User: An arginine stands on the last helix of the target, bacterial small ribosomal subunit protein uS5. How does this antibody Fv meet it and the surrounding surface?
Target: MEINRDEFKEVVVNIGRVTKVVKGGRRFRFNALVVVGNKNGLVGFGLGKAKEVPDAIKKAVDDAFKNIIKVNVKGTTIAHDIEHKYNASKILLKPASEGTGVIAGGSARPVIELAGIKDILTKSLGSNNPYNVVRATIDALSRIKA
Starting Fv: VH: QVQLVQSGAEVKKPGSSVKVSCKASGYDVSLYPMHWVRQAPGQGLEWIGYIDSYDGSTEYNQKFKDKATITADESTNTAYMELSSLRSEDTAVYYCAREQYTLLYWGQGTLVTVSS VL: DIQMTQSPSTLSASVGDRVTITCSASSSVYIVHWYQQKPGKAPKLLIYTTDKLESGVPARFSGSGSGTEFTLTISSLQPDDFATYYCHQSSGGLHTFGQGTKVEVK

Co-folded model of the target and the binder:
């Protein structure tokens, strides 16, 4: 058994509205960016698009469960410093002592929390585009060694 | 299940243009970056560029910046790459590939032959 | 642009051999991906994020490296493994493939 969805929490990181000009007027679509995680080293992200927000979220959740990665969590934190850049977004992650909490903002926080990390220092540099920040954070976490 | 199905082989004369299509199924084409990669006969893989899923922006290998134009059409769930001012050295198989952490899903390739 | 140089360009090997292919970057990169390609077929992802095995890829394939030096290893070459292999980097949103390494029967 690889994935039991009942053990996972889901966080909607971003909802965007996309307007398309078509013959006869405008049509709206919604983009959803979702992070899922079991707070025990398994985390993933997904994207969805639909005419209605609830449908976009459902699609993003289904997509996220196809993209689960394993994060090597050491106690309540990570084993070592790491940095990673995806497009114009850069993330720096540093271990922190028990009791520090998750020092992260914006779109990086749900990734870290749902991975099960309770104590960490982070810094986000460059673009704060939610998709790029989530990708940079997930990529950084996937590179943490045991 | 993600699948990418490309348009058929093309034979073109120098100076003309070609538009290769890549029809996606199993996901919405605008959600993830779609890349284009070429391979000349007997040669290695060469990255052309991509369209970014989140804002529709593009990035190109500098070599192809004035040669290739990458687009996507959400209504048909299809990505396109247009090559202009074709030369014989543009003869190659052209692949589309969808990014998932890296280039996981590939089209079957489209042979474009440029000859007099 | 970051250049990726593979070594060797061609490698002759027998079934059962341990095969190592290297990929050198002209400047430091965070991660490298590896692909296998057989004649007439699209490339197939083997290793992503330097050392992670793609689903359905045999465990005899492994990847390692950091900075400017990365390797793909086949622990015991099988008949299905005669093919061309490519490394790939994507730092900063710009993508570069190595020139390829052809693994052929000795």
């Amino acid at each position: 058994m690889e994935i039991n969805r009942d053990e996972f929490k889901e966080v909607v990181v971003n909802i965007g509205r996309v307007t398309k000009v078509v013959k006869g007027g405008r049509r709206f679509r919604f983009n959803a960016l979702v992070v899922v995680g079991n707070k025990n080293g398994l985390v993933g992200f997904g994207l969805g698009k639909a005419k209605e927000v609830p449908d976009a979220i459902k699609k993003a959740v289904d997509d996220a469960f196809k993209n689960i990665i394993k994060v090597n969590v050491k106690g309540t934190t990570i084993a070592h410093d790491i940095e990673h850049k995806y497009n114009a977004s850069k993330i720096l992650l540093k271990p922190a002592s028990e009791g520090t909490g998750v020092i992260a903002g914006g779109s990086a926080r749900p990734v870290i929390e749902l991975a099960g990390i309770k104590d960490i220092l982070t810094k986000s540099l460059g673009s704060n585009n939610p998709y790029n920040v989530v990708r940079a954070t997930i990529d950084a976490l996937s590179r943490i060694k045991a | 299940q993600v699948q990418l199905v490309q348009s058929g082989a093309e034979v073109k004369k120098p100076g003309s243009s070609v538009k290769v299509s890549c029809k996606a199924s199993g996901y919405d084409v605008s959600l993830y970056p779609m890349h284009w990669v070429r391979q000349a006969p007997g040669q290695g893989l060469e990255w052309i560029g991509y369209i970014d899923s989140y804002d529709g922006s593009t990035e190109y290998n500098q070599k192809f910046k004035d040669k290739a134009t990458i687009t996507a059409d959400e209504s048909t769930n299809t990505a396109y790459m247009e090559l202009s001012s074709l030369r014989s050295e543009d003869t190659a198989v052209y692949y589309c590939a969808r990014e998932q952490y890296t280039l996981l899903y590939w089209g079957q390739g489209t042979l474009v032959t440029v000859s007099s | 642009d970051i250049q990726m140089t593979q070594s060797p360009s061609t490698l002759s090997a027998s079934v059962g051999d341990r095969v190592t292919i290297t990929c050198s970057a002209s400047s430091s990169v965070y991660i490298v991906h590896w692909y296998q390609q057989k004649p007439g077929k699209a490339p197939k992802l083997l290793i992503y994020t330097t050392d992670k095995l793609e689903s359905g890829v045999p465990a005899r394939f492994s990847g390692s490296g950091s900075g400017t030096e990365f390797t793909l290893t086949i622990s015991s070459l099988q008949p299905d493994d005669f093919a061309t292999y490519y490394c790939h980097q994507s730092s900063g949103g710009l993508h570069t493939f190595g020139q390829g390494t052809k693994v052929e029967v000795k």

Model: Every structure and binding outcome here is computed, with nothing measured. Residues labelled HC or LC belong to the antibody's heavy or light chain, each numbered sequentially; unlabelled residues are the target's.

That arginine, Arg143, lies against LC Tyr30 and LC Ile31. The HC loops reach Leu47, Lys49, Asp63, Asn67, Tyr86, Asn87, Tyr131 and Arg135.

User: What happens in the first trial, with HC Tyr101Phe and LC His95Trp in the two CDR3 loops?

Model: The pair is predicted to be deleterious. HC Tyr101 only grazes Arg135, and LC His95 has no consistent target contact, yet the variant cannot be placed confidently. Those contacts don't explain the result, and the start remains the running best.

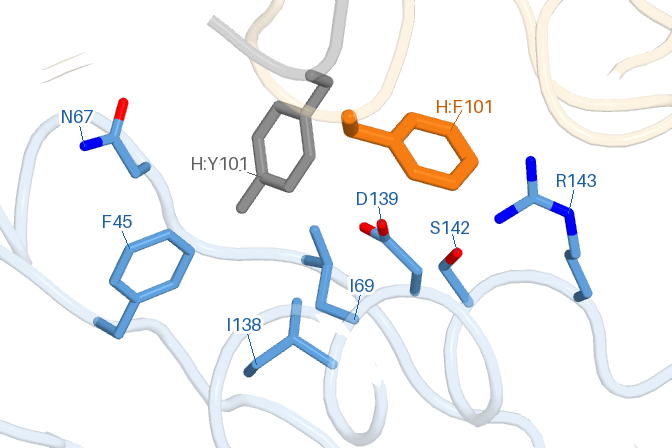
HC Tyr101Phe near Asn67, Ile69 and Ile138, with the old side chain gray, the new one orange and target residues blue. The close-ups each come from a single predicted structure, whose polar contacts are dashed; a bond that most other predictions lack is treated as absent in the text.

User: And HC Leu31His in CDR-H1 with HC Glu99Asp in CDR-H3?

Model: This variant is predicted to bind more weakly and is dropped. HC Leu31 rests against Leu47 and Gly48, while HC Glu99 hydrogen-bonds to Tyr86 and forms a salt bridge with Arg135. No reliable pose emerges afterward. Histidine may be too polar, or aspartate too short.

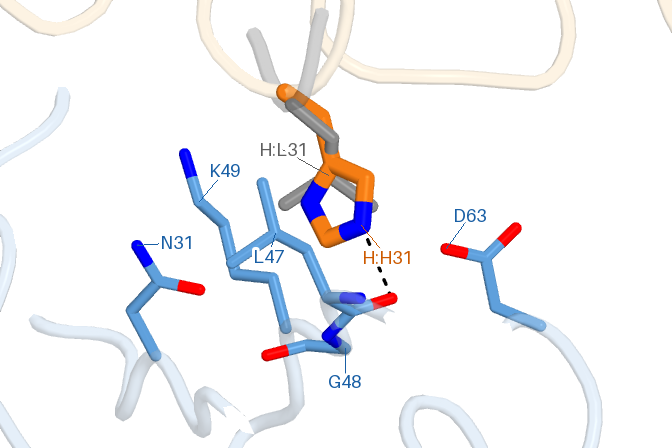
HC Leu31His beside Leu47, Gly48 and Lys49.

User: What about HC Asp55Thr in CDR-H2?

Model: It is predicted to be beneficial and becomes the running best. The aspartate has no steady partner, whereas threonine hydrogen-bonds to Asn87 and leans on Tyr131. A hydroxyl paired with a methyl plausibly suits this polar and aromatic patch.

The pose also shifts. HC Pro33 and HC Asp52 settle against Tyr86, the latter adding a hydrogen bond. HC Leu31 leaves Gly48, and the hydrogen bonds from HC Glu99 to Tyr86 and LC Tyr30 to Glu83 disappear.

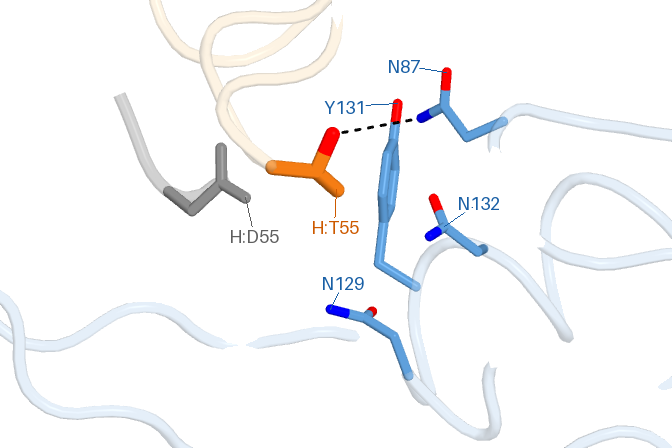
HC Asp55Thr with Asn87 and Tyr131.

User: How does HC Tyr32Asn in CDR-H1 fare alongside HC Asp52Pro in CDR-H2?

Model: Together they are predicted to be strongly deleterious, so neither stays. In the running best, HC Tyr32 hydrogen-bonds to Asp63 and Asn67, and HC Asp52 to Tyr86 and Asn87. The variant has no dependable placement. Asparagine probably lacks the reach, and proline's side chain cannot hydrogen-bond.

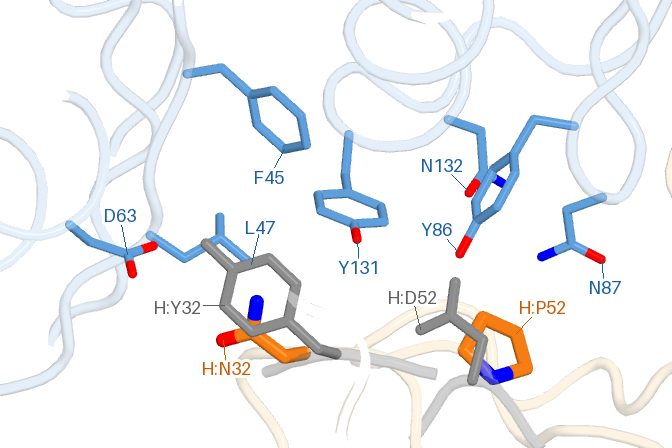
HC Tyr32Asn and HC Asp52Pro among Asp63, Tyr86, Asn87 and Tyr131.

User: Suppose HC Asp52Glu comes with LC Ser90Thr in CDR-L3?

Model: That design is predicted to bind far more weakly and is discarded. HC Asp52 nestles against Tyr86 and Tyr131, and LC Ser90 hydrogen-bonds to Arg143. Both replacements keep the functional group and add a carbon, yet the pose becomes uncertain. Space may be tight at either position.

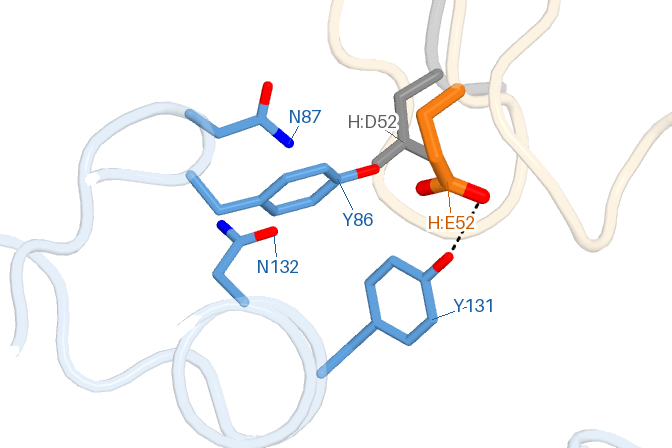
HC Asp52Glu beside Tyr86, Asn87 and Tyr131.

User: What of LC Ile31Asp in CDR-L1 with LC Ser90Tyr?

Model: The predicted effect is strongly deleterious, and the running best stands. LC Asp31 keeps the isoleucine's contact with Arg143 and adds a salt bridge, but LC Tyr90 loses the serine's hydrogen bond and finds no lasting partner. HC Leu31 regains Gly48, while HC Pro33 and HC Asp52 lose Tyr86. A new salt bridge evidently need not outweigh losses elsewhere.

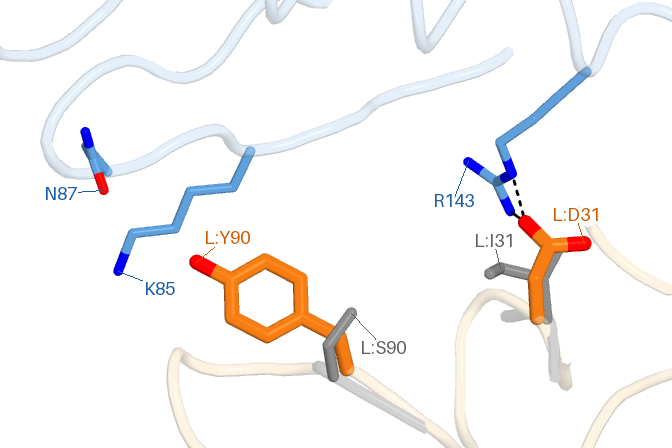
LC Ile31Asp and LC Ser90Tyr near Lys85, Asn87 and Arg143, with the old binder laid onto the new pose.

User: And HC Pro33Ile with LC Tyr30Trp, in the two CDR1 loops?

Model: They are predicted to bind much more weakly and are left behind. HC Pro33 touches Tyr86, while LC Tyr30 lies against His80 and Ile82 and makes a backbone hydrogen bond with Lys145. The new complex cannot be modelled with confidence. Added bulk or an altered loop shape could be responsible.

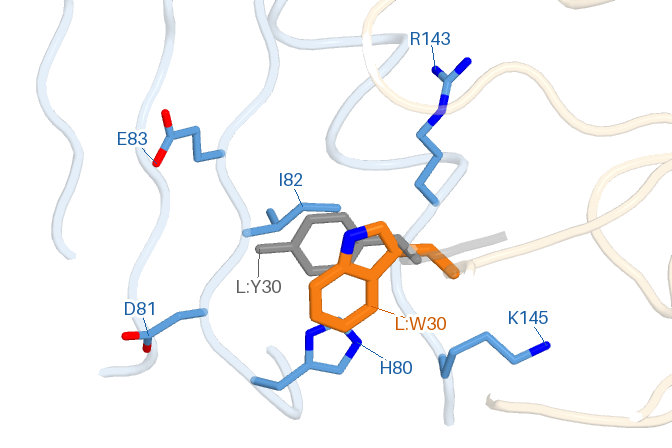
LC Tyr30Trp near His80, Ile82, Arg143 and Lys145.

User: What does HC Thr55Tyr do with HC Tyr101Val?

Model: This combination is predicted to be highly deleterious and is not kept. HC Thr55 spans Asn87 and Tyr131, and HC Tyr101 now contacts Ile69 and Ile138 and hydrogen-bonds to the Asn67 backbone. No trustworthy pose results. Tyrosine may crowd the first spot, or valine underfill the second.

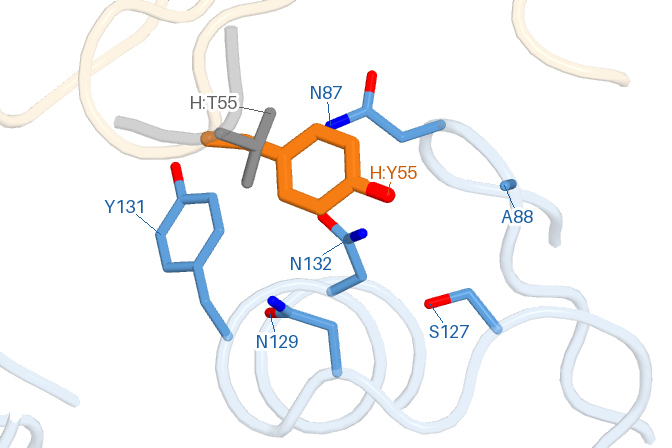
HC Thr55Tyr beside Asn87, Asn129 and Tyr131.

User: And HC Tyr32Leu alone?

Model: It is predicted to bind far more weakly, so tyrosine stays. Leucine has no hydroxyl to offer Asp63 and Asn67, and the model finds no convincing placement. This isolates the position, suggesting that it needs tyrosine's long, polar-tipped ring.

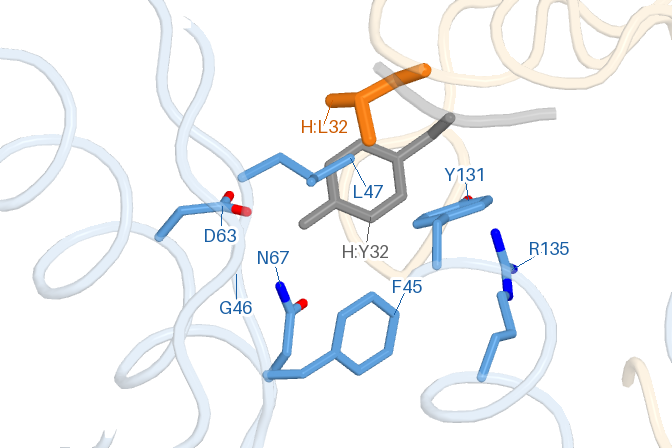
HC Tyr32Leu near Phe45, Asp63 and Asn67.

User: What about HC Leu31Ile?

Model: That replacement is predicted to be neutral and is not carried forward. Both isomers sit against Leu47, so either aliphatic shape seems adequate. A backbone hydrogen bond between LC Gly65 and Lys145 vanishes without evident cost.

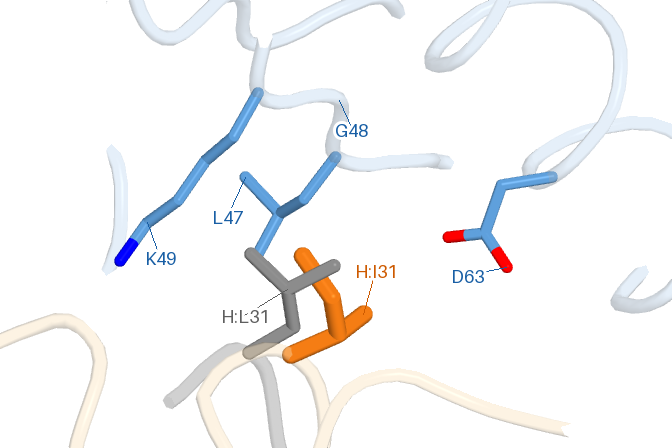
HC Leu31Ile with Leu47, Gly48 and Lys49.

User: How about LC Lys52Arg in CDR-L2 with LC Ser91Tyr in CDR-L3?

Model: The pair is predicted to bind far more tightly and becomes the running best. LC Lys52 only brushes Lys70 and Ser142, whereas arginine lies along Lys70 and hydrogen-bonds to its backbone. LC Ser91 has no regular partner, whereas tyrosine hydrogen-bonds to the Glu83 backbone and rests against Arg143. Both larger side chains appear to bridge gaps, though their shares cannot be separated here.

LC Tyr30 also gains Arg143 while losing its backbone bond with Lys145. HC Pro33 leaves Tyr86, and HC Glu99 no longer sits near the like-charged Asp139.

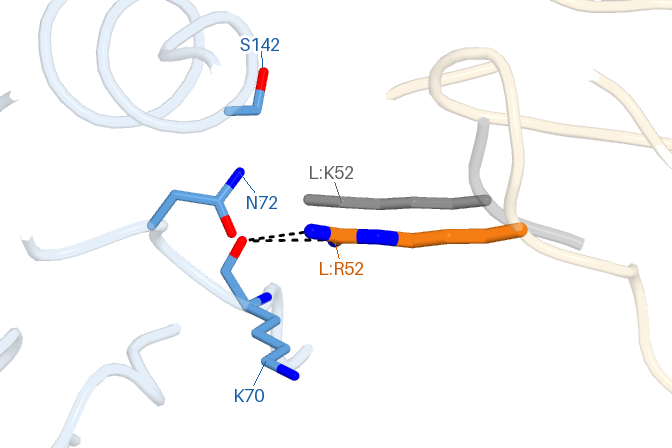
LC Lys52Arg near Lys70 and Ser142.

User: What does HC Tyr32Leu do on this background?

Model: It is again predicted to be strongly deleterious and is dropped. Leucine touches Phe45 but forfeits the hydrogen bond to Asp63. Although LC Tyr30 gains contact with Lys145, HC Tyr101 loses Asn67 and Ile69, and LC Arg52 loses its bond to Lys70. The tyrosine may help seat neighboring loops.

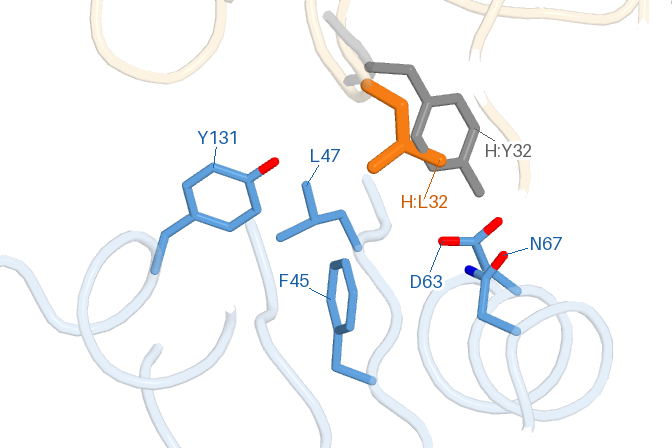
HC Tyr32Leu among Phe45, Leu47, Asp63 and Asn67.

User: And LC Tyr91Val?

Model: With valine, the Fv is predicted to bind much more weakly, so tyrosine remains. The Glu83 hydrogen bond and Arg143 contact both go, and LC Tyr30 loses Arg143 too. Like serine, valine seems too short. This supports a contribution from LC Tyr91 itself, while that of LC Arg52 remains unresolved.

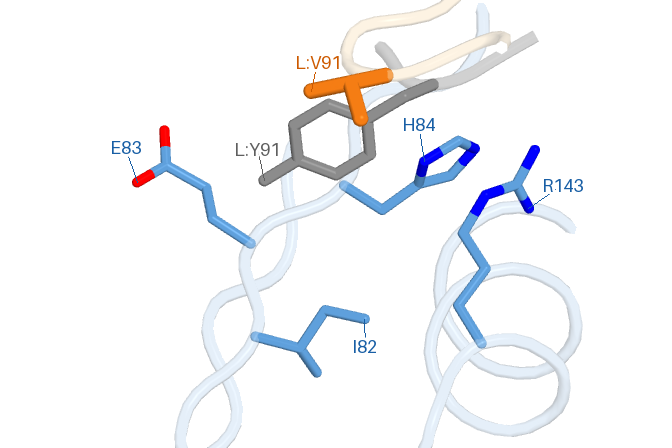
LC Tyr91Val near Glu83, His84 and Arg143.

User: What happens with HC Ser30Asp in CDR-H1?

Model: It is predicted to be beneficial and is kept. Serine hydrogen-bonds to Lys49, while aspartate presses against it and forms a salt bridge, so complementary charge is the likely reason. HC Asp52 also gains a hydrogen bond to Tyr131.

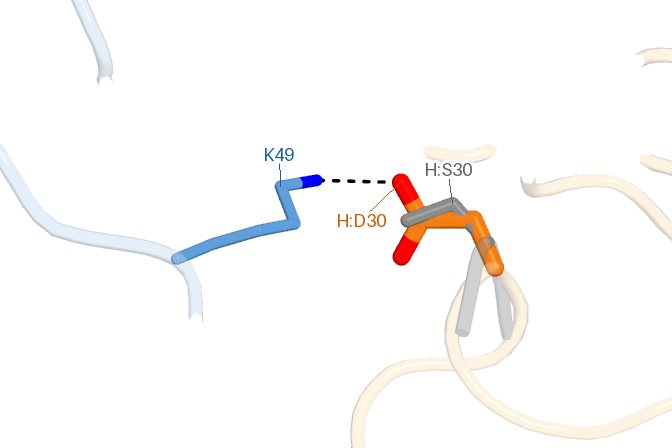
HC Ser30Asp beside Lys49.

User: Which design is best overall?

Model: The one carrying HC Ser30Asp, HC Asp55Thr, LC Lys52Arg and LC Ser91Tyr. It has a confidently modelled interface and is predicted to bind far more tightly than the start.
Final Fv: VH: QVQLVQSGAEVKKPGSSVKVSCKASGYDVDLYPMHWVRQAPGQGLEWIGYIDSYTGSTEYNQKFKDKATITADESTNTAYMELSSLRSEDTAVYYCAREQYTLLYWGQGTLVTVSS VL: DIQMTQSPSTLSASVGDRVTITCSASSSVYIVHWYQQKPGKAPKLLIYTTDRLESGVPARFSGSGSGTEFTLTISSLQPDDFATYYCHQSYGGLHTFGQGTKVEVK

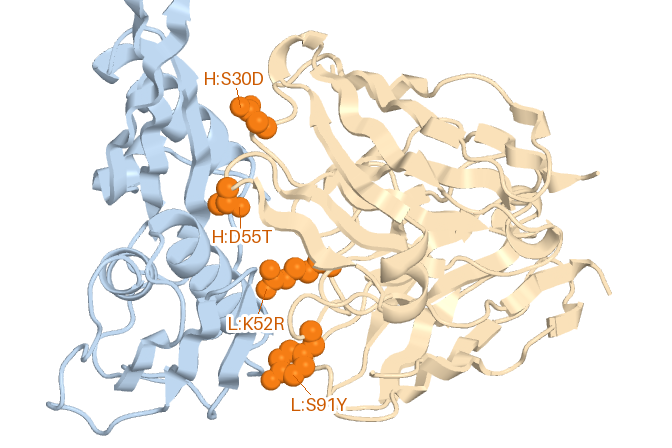
The whole final complex, with the target pale blue, the binder pale orange and side chains that differ from the start as orange spheres.

User: So what does this target want from a binder?

Model: The predictions favor tyrosine at HC 32 for Asp63 and Asn67, and at LC 91 for Arg143 and the Glu83 backbone. They also favor aspartate at HC 30 for Lys49, and threonine at HC 55 for Asn87 and Tyr131. Leucine or isoleucine serves at HC 31, against Leu47.

Paired trials give less certain support for HC Asp52 at Tyr86, HC Glu99 at Arg135, HC Tyr101, LC Arg52 at Lys70, and LC Tyr30, LC Ile31 and LC Ser90 around Arg143.

The predictions disfavor leucine at HC 32 and valine at LC 91, where shorter nonpolar side chains forfeit hydrogen bonds. More tentatively, they discourage enlarging HC Asp52, HC Thr55 or LC Ser90.